Editing an antibody Fv against ribose 5-phosphate isomerase B

The target was ribose 5-phosphate isomerase B from the Bacteroidota/Chlorobiota group, possibly a single domain of it.

Target sequence: MIIPIASDHAGYEAKETTKKILESMGFTPVDFGTHSPDSVDYPDFAIQVAAKVNNGEHNQGILICGSGQGMCMTANKYPNVRGALVYNPDVASITRQHNNANILCLPGRELTKEQLETILNSWFKTEFEGGRHERRVNKIQSLTEKKN

Starting Fv, numbered sequentially along each chain: VH: DVQLQESGPSLVKPSQTLSLTCSVTGDVNRLAEKSWIRKFPGNRLEYMGYVYYDGDKEYNPSLKSRISITRDTSKNQYYLDLNSVTTEDTATYYCANDPLKYWGQGTLVTVSA VL: DIVLTQSPATLSVTPGNSVSLSCRASQSVKKYLHWYQQKSHESPRLLIKFAKKLESGIPSRFSGSGSGTDFTLSINSVETEDFGMYFCQQSGEDIKTFGGGTKLEIK

In silico complex, binder last:
């Protein structure tokens, strides 16, 4: 499975580590930048991944910044994106199970390699549960789509 | 390694309340579904209900208002209370987690005068 | 309530042969159907999630198929440790339900 991935400068090292973990799990990461630790604006990179998940080109994506907050906020402007800020494996499992989250947002300066490994394993082994969760997830879009 | 274990009485008189405890040990997702299931004589399984960490819960309508499922996160335990039992409540009771991935070993509860 | 009807109630098989167990739902549960094995004096063991996703640690001779209302659990080349009860379970609604079970026994 192809996984689009991006970061700002604060998430750059965690993004490089995450790509290696993904490859070891049998995934193919596609890196949309940033490509150095030089200062950049996180929305410029968030949209590279979020747009492709939103239009269905890719099923899931990963976005990394310092705290993960800005990436998550930017991604969630797209109606078909369900970005989740995840900093432990329990949240990774629950947001997949309950929220059908399709973009994993990571706090790149807050996580060790071991923590990244446990989060990624939990995220990718967990499936959406449907049922009442599908009804609730559908309300995200139906209740917000006419707010303009 | 996740382990669940049911505890409580094995014999309850009709009209009393059946109270069971599920004790959870190991690396379990604290946010996951906590549920009770029972198996009647004759191998029929019945999902009794669930509770989540945030208070989200539902009970099987067949149990009406007789059932309560509660939790104590500080003890890593959750509980089943079934009021006004009859002989038809005789079953093996299981606790389960995540949902229905991890199961306790089951405890037989007999309702008999 | 969504009723799950399993058939046959009992299935006798010689080890090495293949079998299929049926589960039919009273209304669509989409892919939200799961399969469990329960041996005597043991807890149920999850085999298949979401109609066809094999659980970690479950032998590849087990497989699931179907969607909507008709589901099948297949065991290719049954082994002696496979004998016991098999249940389907739906999670298409908040209150989950189980099928009545199929007993797999040695012929």
């Amino acid at each position: 499975m192809i996984i689009p991935i991006a970061s700002d400068h604060a998430g750059y090292e965690a993004k490089e580590t995450t790509k290696k973990i993904l490859e070891s799990m049998g995934f193919t990461p596609v890196d949309f930048g940033t490509h150095s630790p030089d200062s950049v604006d996180y929305p410029d990179f968030a949209i590279q991944v979020a747009a492709k998940v939103n239009n269905g080109e890719h099923n899931q994506g990963i976005l990394i910044c310092g705290s993960g907050q800005g990436m998550c906020m930017t991604a969630n402007k797209y109606p078909n994106v369900r970005g989740a800020l995840v900093y432990n494996p329990d949240v990774a499992s629950i947001t997949r199970q309950h929220n059908n989250a399709n973009i994993l947002c990571l706090p790149g300066r807050e996580l060790t390699k071991e923590q990244l490994e446990t989060i990624l394993n939990s995220w990718f082994k967990t499936e959406f549960e449907g049922g009442r969760h599908e009804r609730r997830v559908n309300k995200i879009q139906s209740l917000t789509e006419k707010k303009n | 390694d996740v382990q669940l274990q049911e505890s409580g009485p094995s014999l309850v008189k009709p009209s009393q309340t059946l109270s069971l405890t599920c004790s959870v040990t190991g690396d379990v997702n604290r946010l996951a579904e906590k549920s009770w299931i029972r198996k009647f004589p004759g191998n029929r399984l019945e999902y009794m209900g669930y509770v989540y960490y945030d208070g989200d819960k539902e009970y099987n309508p067949s149990l009406k208002s007789r059932i309560s499922i509660t939790r104590d996160t500080s003890k890593n335990q959750y509980y089943l209370d079934l009021n006004s039992v009859t002989t038809e409540d005789t079953a093996t009771y299981y606790c389960a987690n995540d949902p229905l991935k991890y199961w306790g070993q089951g405890t037989l509860v007999t309702v008999s005068a | 309530d969504i009723v799950l009807t399993q058939s046959p109630a009992t299935l006798s098989v010689t080890p090495g042969n293949s079998v299929s167990l049926s589960c039919r739902a009273s209304q669509s549960v989409k892919k939200y159907l799961h399969w469990y094995q329960q041996k005597s004096h043991e807890s149920p063991r999850l085999l298949i999630k979401f109609a066809k996703k094999l659980e970690s640690g479950i032998p590849s001779r087990f497989s699931g198929s179907g969607s909507g209302t008709d589901f099948t659990l297949s065991i290719n080349s049954v082994e002696t440790e496979d004998f016991g009860m098999y249940f389907c379970q739906q999670s298409g609604e908040d209150i989950k339900t189980f099928g009545g079970g199929t007993k797999l026994e040695i012929k």

All structures were models, and all effects on binding were predicted from them rather than measured.

The first variant, heavy-chain P99H in CDR-H3, had higher predicted affinity than the starting design. Pro99 had rested against target Glu129. Histidine kept that contact and added a hydrogen bond to target His98, which a proline side chain cannot make. This polar contact may explain the gain, although heavy-chain Asp56 also lost its salt bridge to target Arg132. The edit was carried forward.

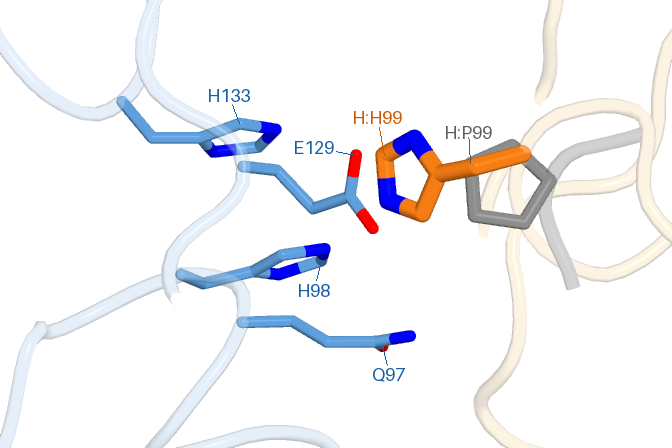
Heavy-chain P99H with target Gln97, His98, Glu129 and His133; in the close-ups the old side chain is gray, the new one orange and the target's residues blue. Here and below, any dashes link polar atoms that lie close in one sampled model; some don't hold up in repeat predictions, and the text doesn't count them.

Next door, heavy-chain D98F was predicted to destabilize the complex greatly. Asp98 had formed a hydrogen bond with target Gln97, whereas the phenylalanine could not be placed reliably. A bulky, nonpolar ring may suit this polar site poorly, but the uncertain model left the cause open.

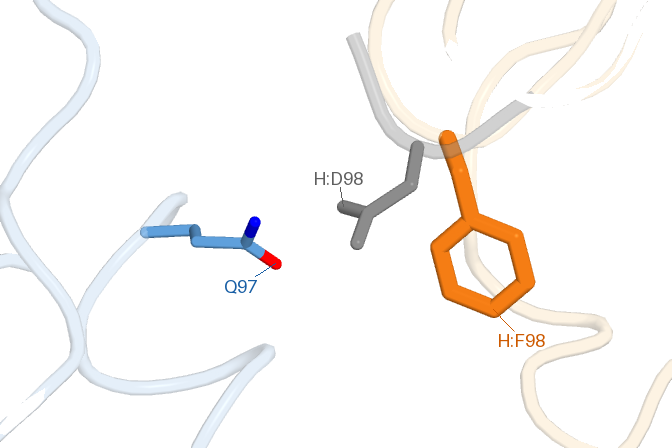
Heavy-chain D98F with target Gln97.

Light-chain F50H, in CDR-L2, left predicted affinity essentially unchanged. Phe50 had lain along the target loop from Glu127 to Glu129. The smaller histidine still touched Glu129 and hydrogen-bonded to Glu127, while light-chain Lys31 lost its salt bridge to that residue. Gains and losses seemingly balanced, and phenylalanine stayed.

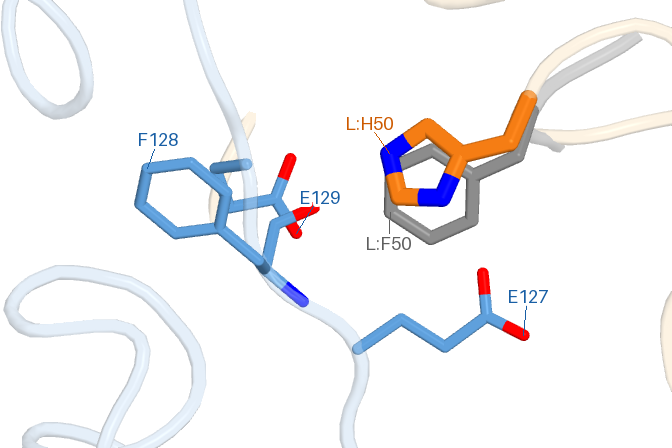
Light-chain F50H with target Glu127, Phe128 and Glu129.

Heavy-chain H99Q was computed to be unfavorable relative to the best design so far. Glutamine preserved the contact with target Glu129 but not the hydrogen bond to target His98. Since both proline and glutamine fell short of histidine, the position appeared to reward a ring with well-placed polar atoms, rather than polarity alone.

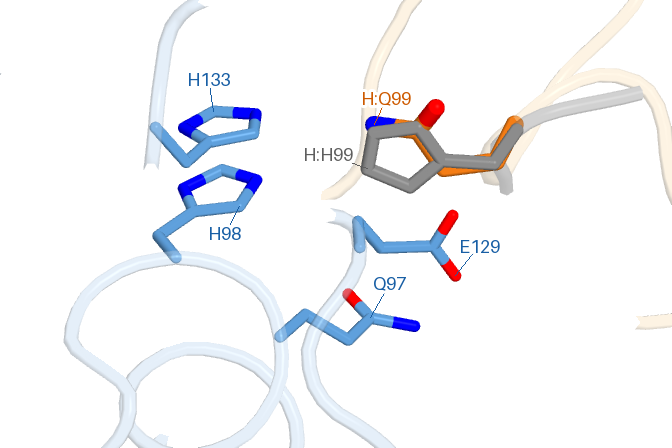
Heavy-chain H99Q with target Gln97, His98, Glu129 and His133.

With heavy-chain L31F, in CDR-H1, predicted affinity was lower. Leu31 had nestled against Asp90, Val91 and Ile94 on a target helix. Phenylalanine lost contact with Val91, and heavy-chain Asn29 lost its hydrogen bond to the backbone of target Asp90. The flat ring probably fitted this largely nonpolar patch less closely.

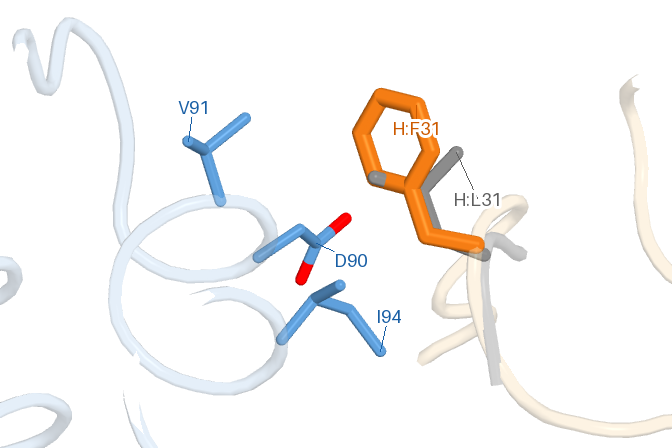
Heavy-chain L31F with target Asp90, Val91 and Ile94.

At the same position, heavy-chain L31V gave much lower predicted affinity. The shorter valine reached only target Ile94, and heavy-chain Asn29 came away from target Asp90 altogether. Both replacements were hydrophobic, so leucine's advantage seemed to lie in its length and shape. Leu31 was retained.

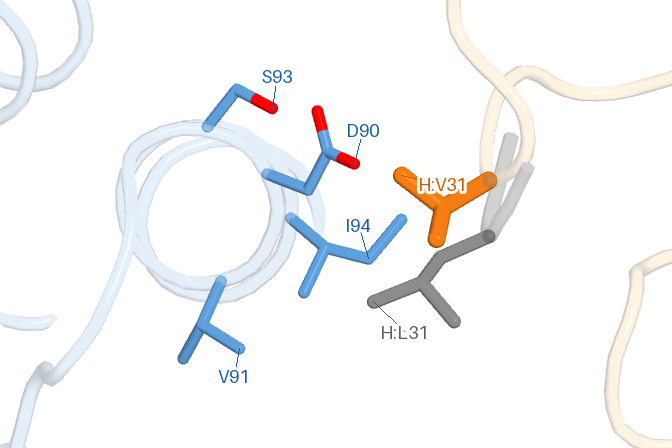
Heavy-chain L31V with target Asp90, Val91, Ser93 and Ile94.

Light-chain K96F, in CDR-L3, was predicted to stabilize the complex. Lys96 had held a positive charge close to the likewise positive target Arg132. Phenylalanine lay against the arginine instead, plausibly replacing repulsion with the attraction of an aromatic ring for a cation. Heavy-chain His99 meanwhile switched its hydrogen bond from target His98 to His133. This variant, which also carried heavy-chain P99H, became the best design so far.

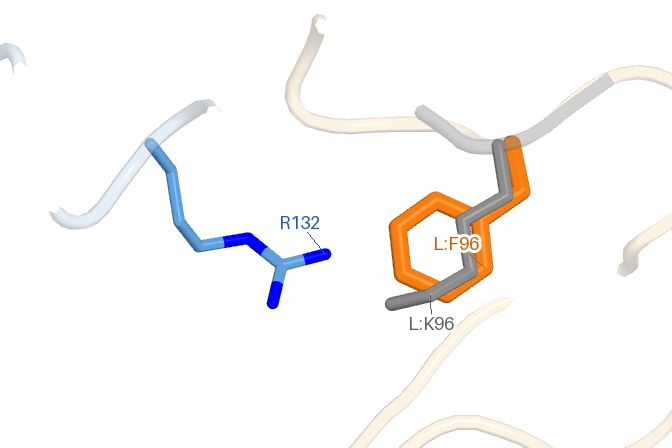
Light-chain K96F with target Arg132.

Heavy-chain D56W, in CDR-H2, was computed to be unfavorable. Asp56 had formed a salt bridge with target Arg136, and tryptophan found no lasting partner on the target. Giving up a negative charge beside the arginine, for bulk that went unused, was the likely cost. New contacts from light-chain Tyr32 and Asp94 did not compensate.

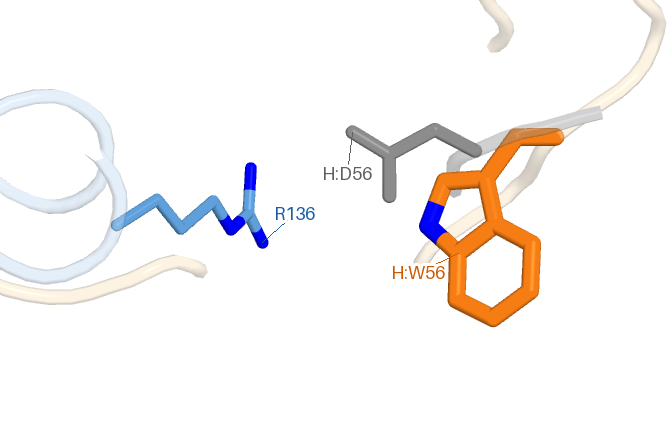
Heavy-chain D56W with target Arg136.

Heavy-chain Y50G, also in CDR-H2, made no appreciable difference to predicted affinity. Tyr50 had both lain against target Arg132 and hydrogen-bonded to it, and glycine did neither. However, heavy-chain Asp54 and Asp56 gained salt bridges to target Arg136 and Arg132, respectively. Neighbors apparently could cover for the missing tyrosine. The edit was not adopted.

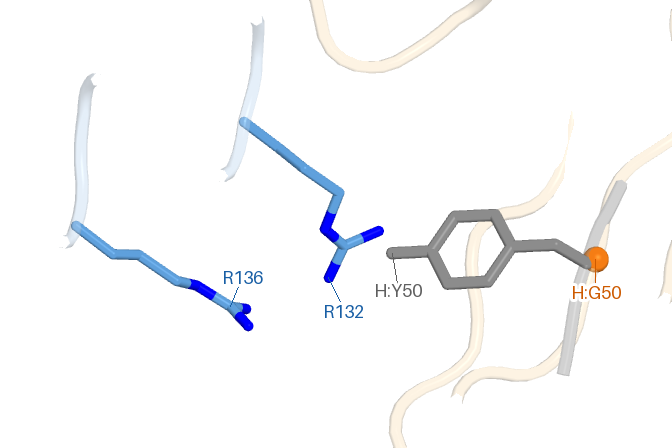
Heavy-chain Y50G with target Arg132 and Arg136.

For heavy-chain Y50L, the computed effect was about neutral. Leucine only grazed target Arg132. Heavy-chain Glu58 came against that arginine and paired with target Arg136, while heavy-chain Glu33 and Asp56 lost their salt bridges. As with glycine, the contacts were redistributed without net benefit, and Tyr50 remained.

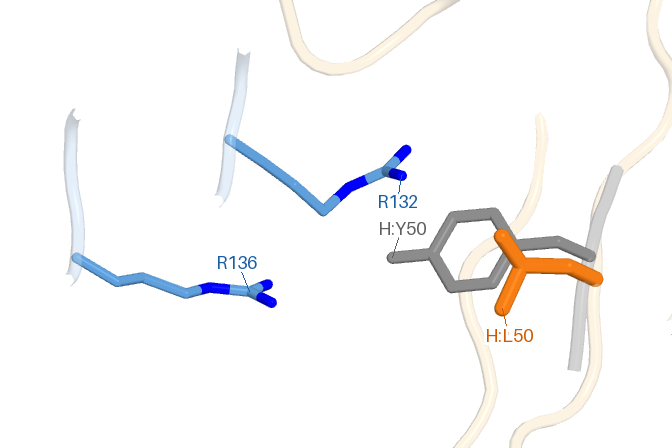
Heavy-chain Y50L with target Arg132 and Arg136.

The CDR-L1 edit light-chain Y32H was predicted to destabilize the complex. Tyr32 had covered target Glu129 and Gly130, but histidine touched only Gly130. Glycine leaves the backbone exposed to a flat partner, and the larger ring probably spanned this stretch of loop better.

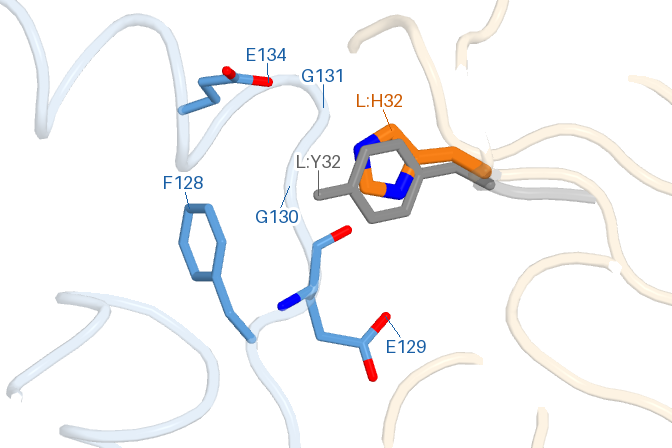
Light-chain Y32H with target Phe128, Glu129, Gly130, Gly131 and Glu134.

Predicted affinity was about the same after light-chain S91P, in CDR-L3. Ser91 had only brushed the target loop from Glu129 to Gly131. Proline settled against Gly131, and the backbone of light-chain Gly92 and Glu93 gained hydrogen bonds to target Arg132 and Arg135, respectively. Light-chain Asp94 lost its backbone hydrogen bond to Arg132, and heavy-chain Asp56 its salt bridge to target Arg136, perhaps cancelling the gains. Serine was kept.

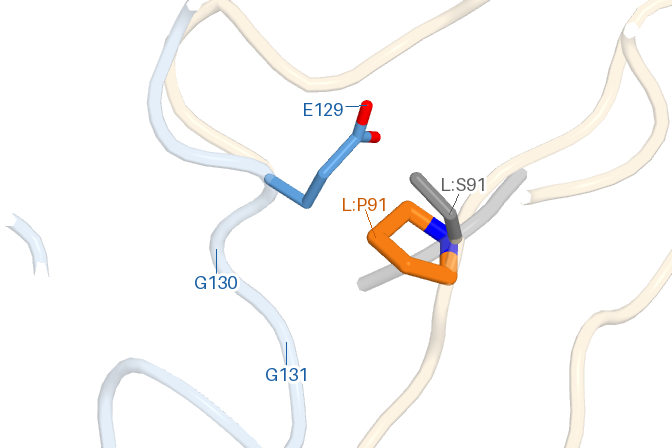
Light-chain S91P with target Glu129, Gly130 and Gly131.

Light-chain S91V lowered predicted affinity. Valine made only glancing contact with target Gly131, and light-chain Tyr32 shifted from target Glu129 to Glu134. The Asp94 and Asp56 interactions lost with proline were lost here too, but without the new backbone hydrogen bonds, which may account for the difference.

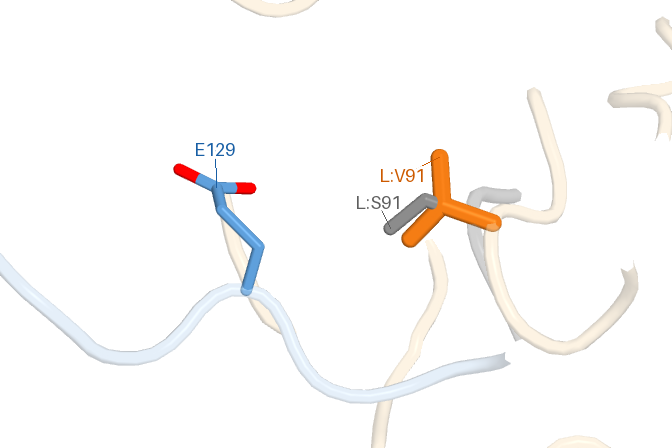
Light-chain S91V with target Glu129.

Heavy-chain Y50D was computed to be favorable. In place of the tyrosine's contacts, aspartate formed a salt bridge with target Arg132. Heavy-chain Tyr47 gained a hydrogen bond to that arginine and Glu58 came against it, while heavy-chain Glu33 left it to hydrogen-bond with target His98. Heavy-chain Asp56 lost its salt bridge to target Arg136. Glycine and leucine had brought no gain here, so the negative charge, rather than removal of the ring, probably made the difference. The edit joined the earlier two in the best design so far.

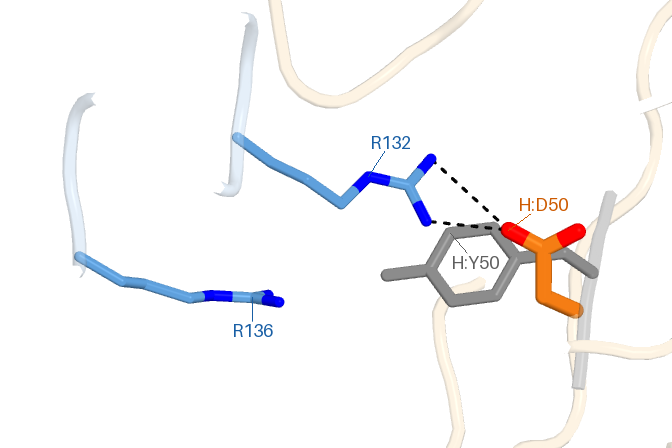
Heavy-chain Y50D with target Arg132 and Arg136.

In that background, heavy-chain E33N in CDR-H1 was predicted to destabilize the complex. Glu33 had hydrogen-bonded to target His98, but the shorter, neutral asparagine held no consistent contact with the target. Light-chain Phe96 also lost touch with target Arg132. Reach, charge or both may have mattered, since the edit changed them together.

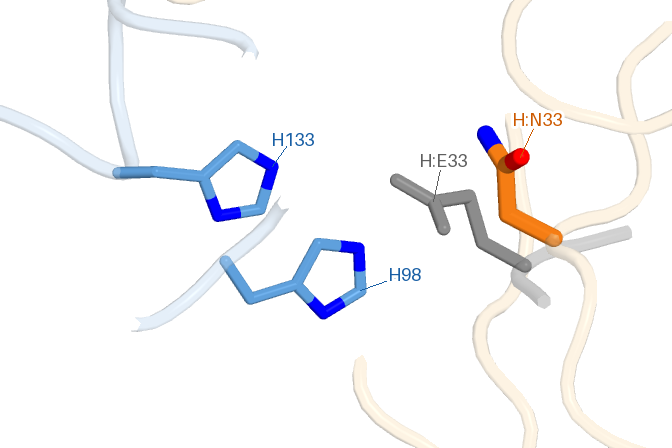
Heavy-chain E33N with target His98 and His133.

Light-chain F50Y gave lower predicted affinity. Tyrosine lay against target Glu127 and Glu129 just as phenylalanine did in this background, so its own contacts did not explain the result. The cost may have been indirect: light-chain Lys49 lost a salt bridge to target Glu129, and heavy-chain Glu33 came close to that like charge. Heavy-chain His99 also lost its contact with target Gln97 and its hydrogen bond to target His98, which was present again in the best design so far.

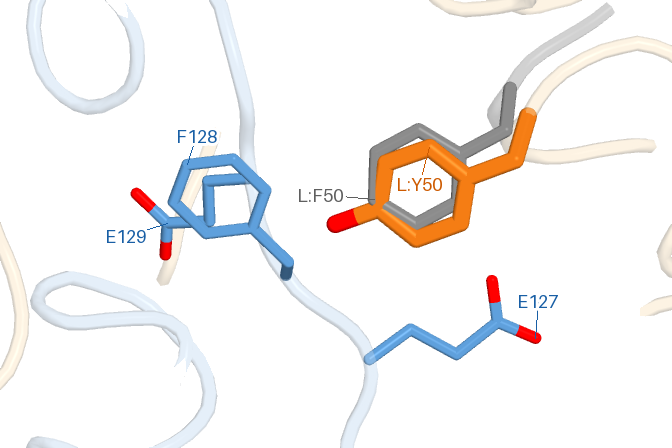
Light-chain F50Y with target Glu127, Phe128 and Glu129.

Heavy-chain R30K, in CDR-H1, was computed to be roughly neutral. Arginine and lysine each merely skimmed target Asp90, consistent with a peripheral position where one positive side chain served as well as the other. Arg30 stayed.

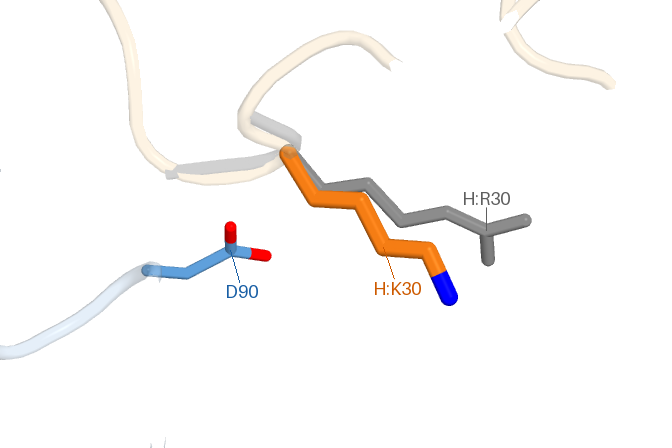
Heavy-chain R30K with target Asp90.

The best design overall combined heavy-chain Y50D/P99H with light-chain K96F. Its predicted affinity was much higher than that of the starting design, and its interface was modelled with moderate confidence.

Final sequence: VH: DVQLQESGPSLVKPSQTLSLTCSVTGDVNRLAEKSWIRKFPGNRLEYMGDVYYDGDKEYNPSLKSRISITRDTSKNQYYLDLNSVTTEDTATYYCANDHLKYWGQGTLVTVSA VL: DIVLTQSPATLSVTPGNSVSLSCRASQSVKKYLHWYQQKSHESPRLLIKFAKKLESGIPSRFSGSGSGTDFTLSINSVETEDFGMYFCQQSGEDIFTFGGGTKLEIK

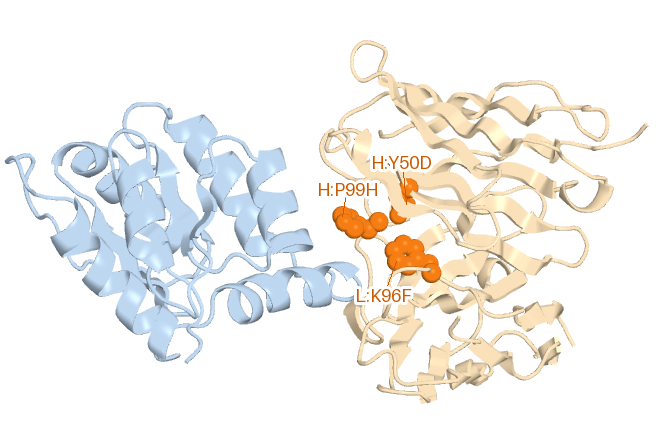
The whole final complex, with the target pale blue, the binder pale orange and the side chains that differ from the start as orange spheres.

Taken together, the predictions favored acidic and aromatic partners around target Arg132: aspartate at heavy-chain 50 and phenylalanine at light-chain 96, supported by heavy-chain Tyr47, Tyr52 and Glu58, the last of which also paired with target Arg136. Along the target helix from Asp90 to His98, they favored leucine at heavy-chain 31 for the nonpolar patch, and the polar heavy-chain Asn29, Glu33, Asp98 and His99. The target loop from Glu127 to Gly130 suited the rings of light-chain Tyr32 and Phe50, with light-chain Lys31, Lys49 and Lys53 matching its glutamates.

The predictions argued against a positive charge at light-chain 96, bulky aromatics in place of heavy-chain Asp56 or Asp98, and valine at light-chain 91. Even modest changes of size or shape were disfavored at heavy-chain 31, 33 and 99 and light-chain 32, as was an added hydroxyl on light-chain Phe50.